Our target is an HNH endonuclease, a member of a family of DNA-cutting enzymes, and the sequence here may be just one domain of it.

The target sequence: MKLEIELVPKTAWFTNLRSHLSKSNWDVVRKKCYAKANYKCEICGGKGTKHPVECHEIWDFGNGKITLKGLIALCPSCHEVKHIGLAGIRGRGEIALRHFMKVNGVSRQIAEQYVKEAFALYHERSKREKWELDVRYLDEYLSND

The site joins two stretches, His20 to Asn25 and Glu132 to Asp145, the latter ending in an acidic tail. Our binder is an antibody Fv, numbered sequentially along each chain. Its residues are marked heavy or light, and unmarked residues are the target's.

The starting design: VH: QVQLVQSGAEVKKPGASVKVSCKASGYTSTKHGIHWVRQAPGQGLEWIGKIRPDDDDTHFNQKFEDRATLTVDRSTSTVYMELSSLRSEDTAVYYCAKRGFLSFGYWGQGTTVTVSS VL: DIQMTQSPSSLSASVGDRVTITCRTSGNVERDLAWYQQKPGKAPKLLIYNADLLGDAVPSRFSGSGSGTDYTLTISSLQPEDFATYYCQHNVNYPRTFGGGTKVEIK

A model of the two together, with the target as the first chain:
């Protein structure tokens, strides 16, 4: 899938860089993320109307550890798909699913099966109560020694 | 893996200068600063300053600004800290440290500098 | 300059004790705060970065917390290898400054 969904476990829902970094460090990180992508979505090539892209974390989940593996700039529509659980709560689940189908070139049946499997993995990972967070990847982004 | 190897112990008289080296290996990125920290006997840690090897960008603790000099030899991946007009209170272990884990994740073994008459 | 005040300056504890060390800052360090462990004759070792994240290969009995100007290092069950001096340090601006240290000794 060109646009993938990886749901943050329920027991690690607090995991995001903005809540862990200083304001100034987050601003450096997100602005570098946007610039590396030339202010275009790295998945679909599109951009938003108000803000062209948003900075999204790429996490690896394993052995009780959540490791930051990268950062990706996404238009608001692709970013909403990454958060499809939240989109559903906000009444935007159908809109997010249609965007997923459009970007990936897949039928509704394939898309619904993919989303179902993403939630199954979310539930399995959410059985773990304690996660260790590793964000050393950010050393590539932060030059303010 | 990152390793920082420092030069050996120094004994100096008051008024002299000392130059301590710090050679980085294992990871060769020059965009992160090399910091210098000292520790007098029985005392805490004191930040001296930093230099970024790729562009020589420096910042100093005001206490050392007029006596400390930081330089880079890029051909050997070595940073130097020079402290002039030495006093007995400059007797300390001098550490170099490199950014890792958004903090001082990597440290040299330390260089003992003794200033005595 | 941001001043870092650690409490206590020293403490005595037994193996298995819960140990809490505090670091108060003269200005908001925005959770850009680290904790180091130092044993005699050795370089400092990073324990905690960004207020609450574990450094490489650091045992899970170490934890950090805090925000703004008040930060805490906790050792949940003290081990023989944990008798050392602990320092806090901020990275929010220049100069970088360290706390005065907390020596943890055998009771």
């Amino acid at each position: 899938m060109k646009l993938e969904i990886e749901l943050v476990p329920k027991t690690a829902w607090f995991t995001n860089l903005r809540s862990h970094l200083s304001k100034s460090n987050w601003d450096v990180v997100r602005k570098k993320c946007y610039a590396k992508a030339n202010y275009k979505c790295e998945i679909c090539g599109g951009k938003g109307t108000k803000h062209p892209v948003e900075c999204h974390e790429i996490w690896d989940f394993g052995n009780g550890k959540i490791t930051l593996k990268g950062l990706i700039a996404l238009c608001p529509s692709c970013h909403e798909v990454k958060h499809i659980g939240l989109a559903g709560i906000r009444g935007r689940g159908e809109i997010a699913l249609r965007h997923f189908m459009k970007v990936n070139g897949v039928s509704r049946q394939i898309a619904e099966q993919y989303v179902k499997e993403a939630f199954a993995l979310y539930h399995e990972r959410s059985k773990r109560e304690k996660w260790e967070l590793d964000v050393r990847y950010l050393d590539e982004y932060l030059s303010n020694d | 893996q990152v390793q920082l190897v420092q030069s050996g112990a120094e004994v100096k008289k008051p008024g002299a200068s000392v130059k301590v080296s710090c050679k980085a290996s294992g990871y060769t990125s020059t965009k992160h600063g090399i910091h210098w920290v000292r520790q007098a006997p029985g005392q805490g840690l004191e930040w001296i300053g930093k230099i970024r090897p790729d562009d020589d960008d420096t910042h100093f603790n005001q206490k050392f600004e007029d006596r400390a000099t930081l330089t880079v030899d890029r051909s050997t991946s070595t940073v130097y800290m020079e402290l002039s007009s030495l006093r007995s209170e400059d007797t300390a272990v001098y550490y170099c440290a490199k950014r890792g884990f958004l903090s001082f994740g990597y440290w040299g073994q330390g260089t003992t500098v003794t200033v005595s008459s | 300059d941001i001043q870092m005040t650690q409490s206590p300056s020293s403490l005595s504890a037994s193996v298995g004790d819960r140990v809490t060390i505090t670091c108060r800052t003269s200005g908001n360090v925005e959770r850009d705060l680290a904790w180091y462990q130092q044993k005699p004759g050795k370089a400092p070792k990073l324990l905690i970065y960004n207020a609450d994240l574990l450094g490489d290969a650091v045992p899970s009995r170490f934890s950090g917390s805090g925000s703004g100007t008040d930060y805490t290092l906790t050792i949940s069950s003290l081990q023989p290898e944990d008798f050392a001096t602990y320092y806090c340090q901020h990275n929010v601006n220049y100069p970088r400054t360290f706390g005065g240290g907390t020596k943890v000794e055998i009771k």

Initially, the heavy chain meets the tail while the light chain spans both stretches. All the structures and binding effects are model predictions, and experiments could tell a different story.

Round one makes the replacement light Val92→Ile, and the predicted outcome for binding is an improvement. The valine has no steady contact, while isoleucine, one carbon larger, just grazes Ser22. That extra reach may help, though so faint a contact explains little. We carry it forward.

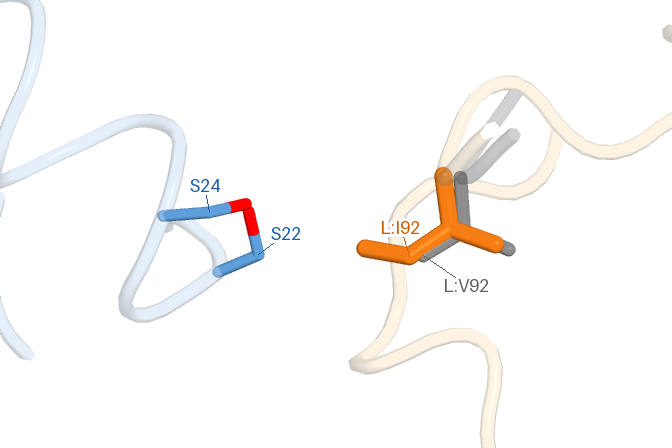
Light Val92→Ile beside Ser22 and Ser24, with the old side chain gray, the new one orange and target residues blue. Only one of the repeated predictions is pictured each time, with dashes for its possible hydrogen bonds; the text follows the consensus of the predictions, so the two can differ.

With heavy Gly33→Leu and heavy Arg52→Glu in round two, the modelled complex seems more loosely bound. The glycine brushed Ser143 and the arginine lay against Asn144; neither successor holds a contact, and light Arg96 loses its hydrogen bond to Asp145. Leucine's bulk or glutamate's charge near the acidic tail could be responsible. The running best stands.

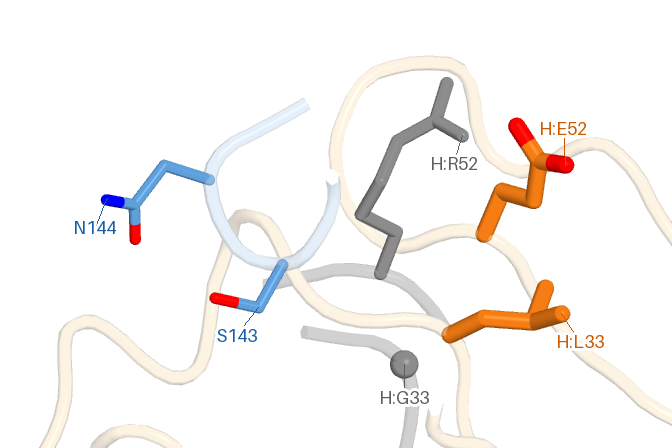
Heavy Gly33→Leu and heavy Arg52→Glu, with Ser143 and Asn144.

In round three, the model says heavy His32→Tyr likely enhances binding. Both rings rest against Ser143, and light Arg96 trades a backbone hydrogen bond with Asp145 for a salt bridge. Perhaps the larger ring seats the tail better. The tyrosine joins the running best.

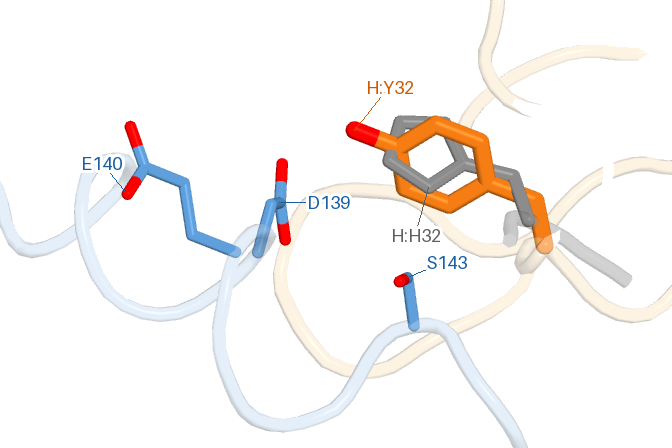
Heavy His32→Tyr, with Asp139, Glu140 and Ser143.

Once round four puts heavy Arg99→Lys in the sequence, predicted affinity is about unchanged. The arginine hydrogen-bonded to the Leu142 backbone and pressed against Ser143 and Asp145; lysine keeps none of this. But the pose shifts, and new contacts, including heavy Phe101 against Asn25 and Val28, may compensate. We keep arginine.

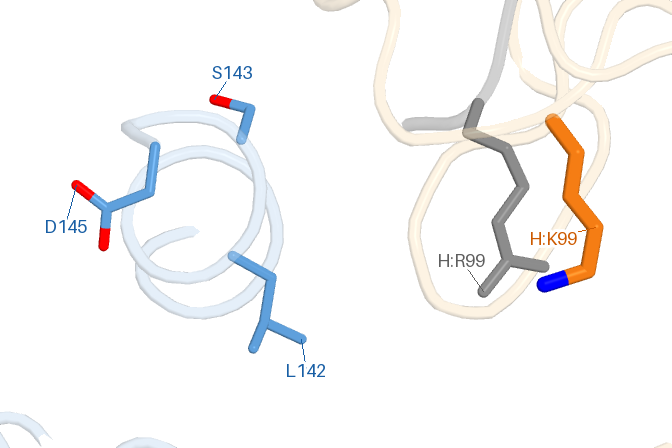
Heavy Arg99→Lys, with Leu142, Ser143 and Asp145.

Round five brings heavy Phe101→Val, and the computed result is a decline in binding. The ring lay against Arg136; valine meets Val135 and Leu138 instead, preserving the backbone hydrogen bond to Asp139. Meanwhile, heavy Gly33 and heavy Arg99 lose their backbone bonds to the tail, which may matter more than the ring itself. Phenylalanine stays.

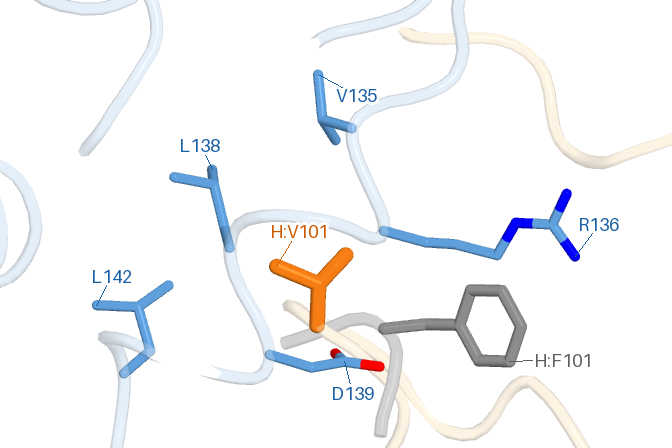
Heavy Phe101→Val, with Val135, Arg136, Leu138, Asp139 and Leu142.

With heavy Gly100→Phe in round six, the predicted complex seems less tightly bound. Like the glycine, the ring only skims Asp139, and heavy Gly33 and heavy Arg99 again lose their hydrogen bonds to Ser143 and Leu142. The rigid bulk apparently disturbs the tail without finding a partner, so it is dropped.

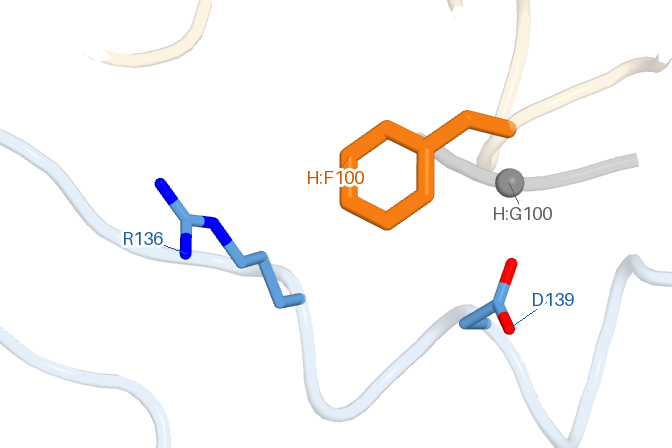
Heavy Gly100→Phe, with Arg136 and Asp139.

Round seven pairs heavy Gly33→Ala with light Leu54→Arg, which by the model's account likely strengthens binding. Alanine keeps the backbone-to-backbone hydrogen bond with Ser143 and adds contact with Asn144. Where the leucine had no steady partner, arginine forms a salt bridge with Glu132. Both look useful, though we cannot divide the credit, and both enter the running best.

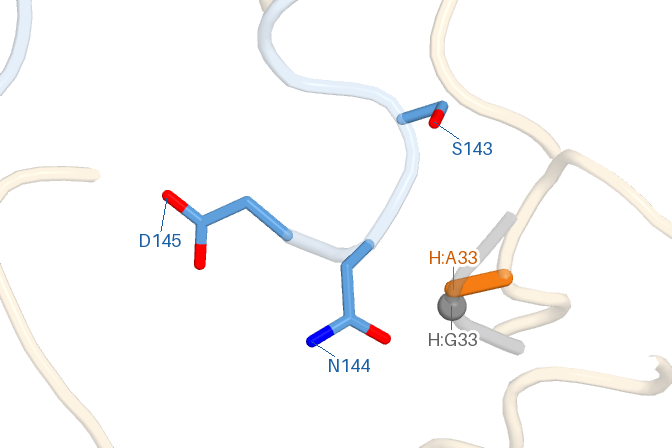
Heavy Gly33→Ala, with Ser143, Asn144 and Asp145.

Once round eight introduces heavy Tyr32→Trp, heavy Arg99→Lys, heavy Leu102→Pro and light Tyr49→Arg, expected affinity is far lower. The old residues held Val135, Leu138, Asp139 and much of the tail. Now the model cannot place the antibody with confidence, so we have no new contacts to read. Proline lacks a backbone NH and could break the bond from heavy Leu102 to Asp139, but no single replacement can be blamed. None is kept.

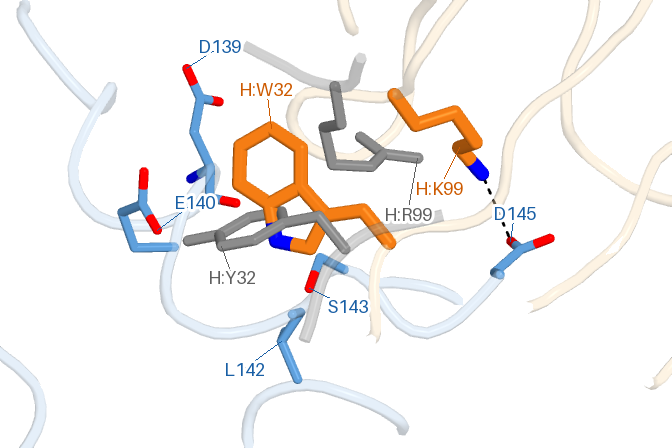
Heavy Arg99→Lys and heavy Tyr32→Trp, with Asp139, Glu140, Leu142, Ser143 and Asp145.

Round nine combines light Tyr49→Trp and light Ile92→Ala, and the predicted outcome is a steep decline. Tryptophan still leans on Val135 but, having no hydroxyl, loses the tyrosine's hydrogen bond to that backbone. Alanine no longer reaches Ser22 or Ser24. The Glu132 salt bridge and hydrogen bonds to Asp145 also go, suggesting a wider disturbance. We discard the pair.

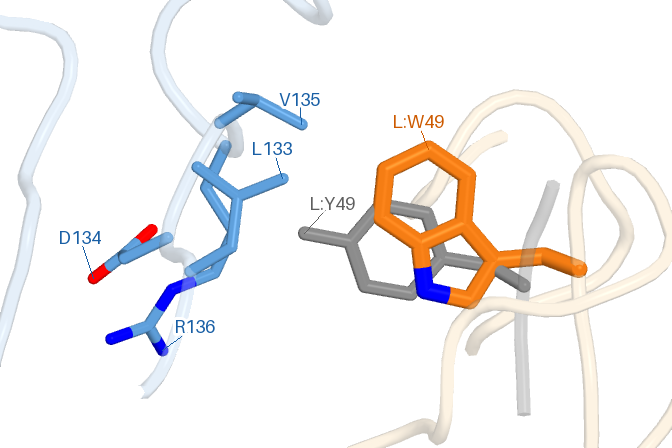
Light Tyr49→Trp, with Leu133, Asp134, Val135 and Arg136.

With heavy Phe101→Val in round ten, now on the updated running best, the modelled complex seems about as tightly bound. Valine keeps both the Arg136 contact and the backbone bond to Asp139. Heavy Leu102 loses its hold, while light Arg96 gains a bond to Asp145. The ring's value evidently depends on its surroundings. The running best is unchanged.

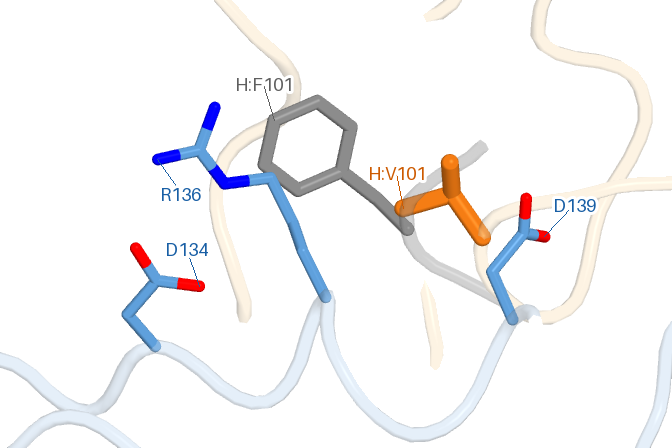
Heavy Phe101→Val, with Asp134, Arg136 and Asp139.

For round eleven, the model says heavy Lys50→Ser likely diminishes binding greatly. Lysine hydrogen-bonded to the Asn144 backbone, whereas serine makes no steady contact, and heavy Lys31 and heavy Ala33 lose their bonds to Ser143. A long, positive side chain here plausibly anchors the acidic tail. We keep lysine.

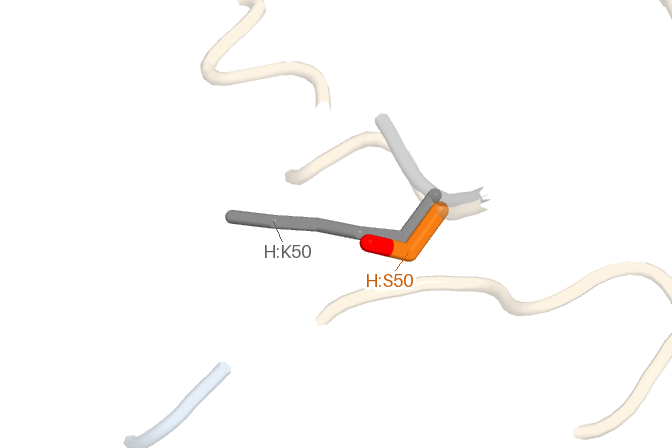
Heavy Lys50→Ser, with the old binder laid onto the new pose and no target residue near enough to draw.

Once round twelve makes heavy Lys50→Asn, heavy Arg99→Tyr, heavy Phe101→Tyr and light Asp56→Trp, predicted affinity is much lower. The antibody takes a different pose. The asparagine bonds to Asn38 rather than Asn144, heavy Tyr99 leaves the tail for Ala35, and heavy Tyr101 moves from Arg136 and Asp139 to Asp145. Tryptophan loses the aspartate's salt bridge with Arg136. Removing these charges together may undo the original docking, and the set is dropped.

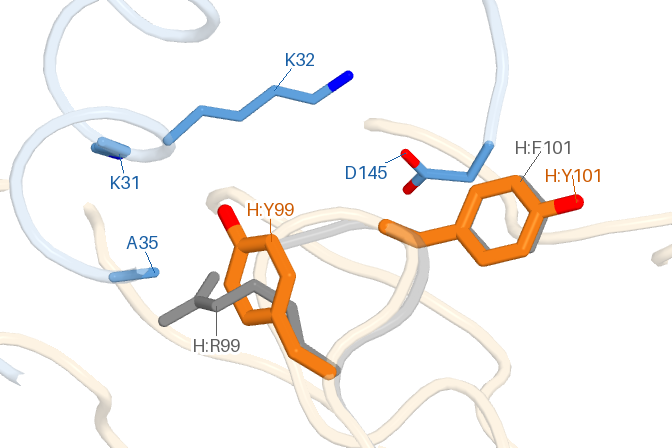
Heavy Arg99→Tyr and heavy Phe101→Tyr, with the old binder laid onto the new pose near the target's Lys31, Lys32, Ala35 and Asp145.

Round thirteen makes heavy Phe101→Asp and light Asn50→Gln, and the computed outcome is a large decline. Aspartate keeps the backbone bond to Asp139 but gives up the packing against Arg136 and brings like charges together. The longer glutamine trades a bond to the His20 backbone for one to Ser22, and touches Leu21. Repulsion from Asp139 is a plausible cause, though it is not isolated. Neither stays.

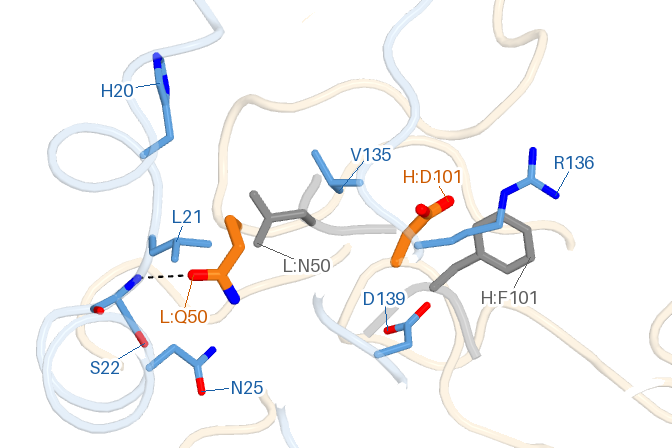
Heavy Phe101→Asp and light Asn50→Gln, with His20, Leu21, Ser22, Asn25, Val135, Arg136 and Asp139.

With heavy Arg99→Lys, light Glu30→Ser, light Asp56→Ile and light Arg96→Lys in round fourteen, the predicted complex seems looser. Both arginines had salt bridges with Asp145, and neither lysine reproduces them. Serine still touches Ser22 but loses the bond to the Lys23 backbone, and isoleucine merely rests against Arg136 where aspartate paired with it. These polar losses probably add up, so the running best stands.

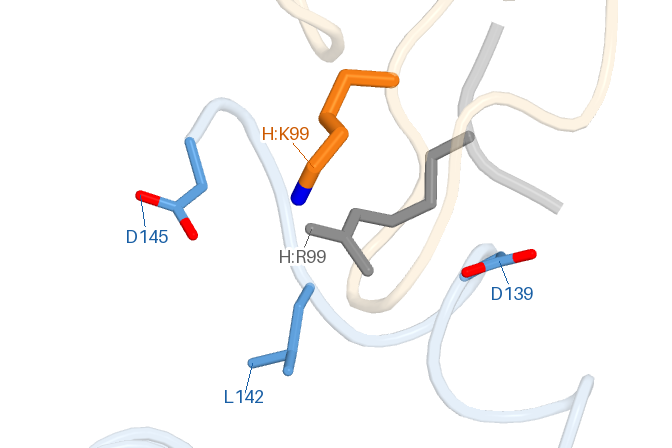
Heavy Arg99→Lys, with Asp139, Leu142 and Asp145.

In round fifteen, the model suggests heavy Gly100→Glu likely has little effect on binding. Where glycine only grazed Asp139, glutamate forms a salt bridge with Arg136, but it also sits near Asp139's negative charge, and heavy Arg99 loses a bond to the Asp145 backbone. Gain and cost may cancel. Glycine remains.

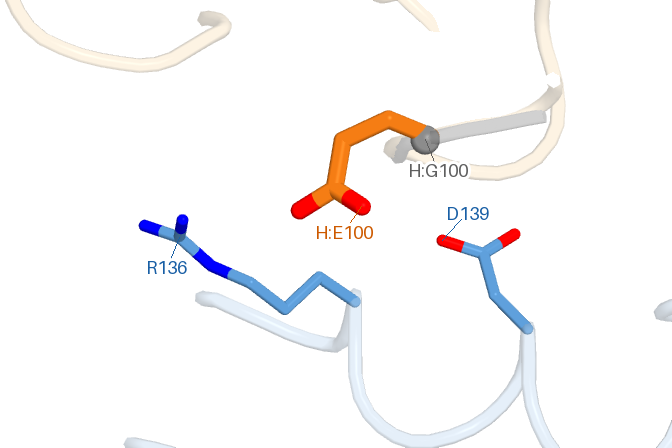
Heavy Gly100→Glu, with Arg136 and Asp139.

Once round sixteen adds heavy Arg52→Leu, heavy Asp54→Tyr, heavy Asp55→Asn and heavy Asp56→Gly, expected affinity is higher. Leucine lies against Asn144, as arginine did, and the other positions have no steady contact before or after. Heavy Lys50, however, gains a salt bridge with Asp145. Clearing negative charge from this loop may make it more welcoming to the acidic tail, though no replacement is tested alone. All four enter the running best.

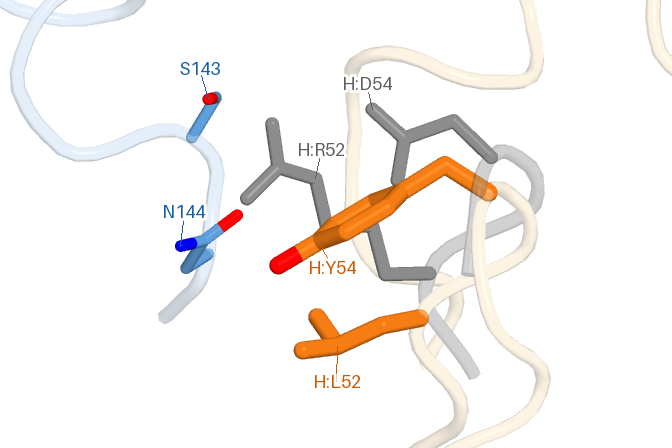
Heavy Arg52→Leu and heavy Asp54→Tyr, with Ser143 and Asn144.

Round seventeen brings light Tyr49→Lys, and the predicted outcome for binding is a decline. This framework tyrosine both packed against Val135 and hydrogen-bonded to its backbone. Lysine forms a salt bridge with Asp139 instead, while heavy Tyr32 loses contact with Asp139 and Ser143. The new charge pair apparently cannot repay those losses, and tyrosine stays.

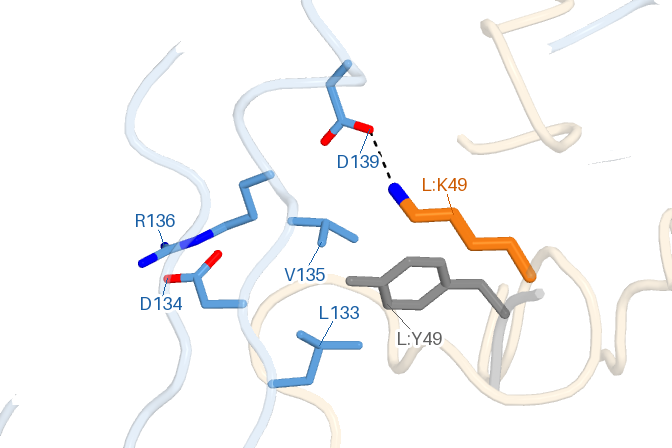
Light Tyr49→Lys, with Leu133, Asp134, Val135, Arg136 and Asp139.

The best design overall is the one from round sixteen, with a confidently modelled interface and predicted binding far better than at the start. It carries heavy Tyr32, Ala33, Leu52, Tyr54, Asn55 and Gly56, along with light Ile92 and Arg54.

The final sequence: VH: QVQLVQSGAEVKKPGASVKVSCKASGYTSTKYAIHWVRQAPGQGLEWIGKILPYNGDTHFNQKFEDRATLTVDRSTSTVYMELSSLRSEDTAVYYCAKRGFLSFGYWGQGTTVTVSS VL: DIQMTQSPSSLSASVGDRVTITCRTSGNVERDLAWYQQKPGKAPKLLIYNADLRGDAVPSRFSGSGSGTDYTLTISSLQPEDFATYYCQHNINYPRTFGGGTKVEIK

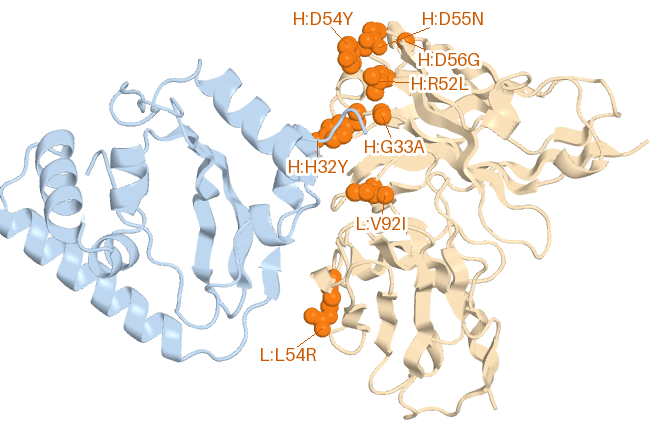
The whole final complex, with the target pale blue, the binder pale orange and side chains that differ from the start as orange spheres.

So what does this target want? The predictions favor a firm hold on its tail: a long, positive side chain at heavy 50 for Asn144 and Asp145, tyrosine at heavy 32, and a small residue at heavy 33 whose backbone pairs with Ser143. Heavy Arg99 makes extensive contacts here, though lysine alone was tolerated in a shifted pose. At heavy 101 and 102, they favor hydrophobic side chains against Arg136 and Leu138, with backbones that bond to Asp139.

On the light chain, they favor Tyr49, offering both ring and hydroxyl to Val135, and the complementary charges of light Arg54 with Glu132 and light Asp56 with Arg136. Light Glu30, Asp32 and Asn50 supply hydrogen bonds to the stretch from His20 to Asn25, with light Ile92 at its edge.

They argue against shortening heavy Lys50, replacing light Tyr49 or putting a bulky ring at heavy 100, and, less directly, against acidic residues at heavy 101 or across heavy 52 to 56. A new salt bridge alone does not ensure a predicted gain; it seems most promising when the existing hold on the tail survives.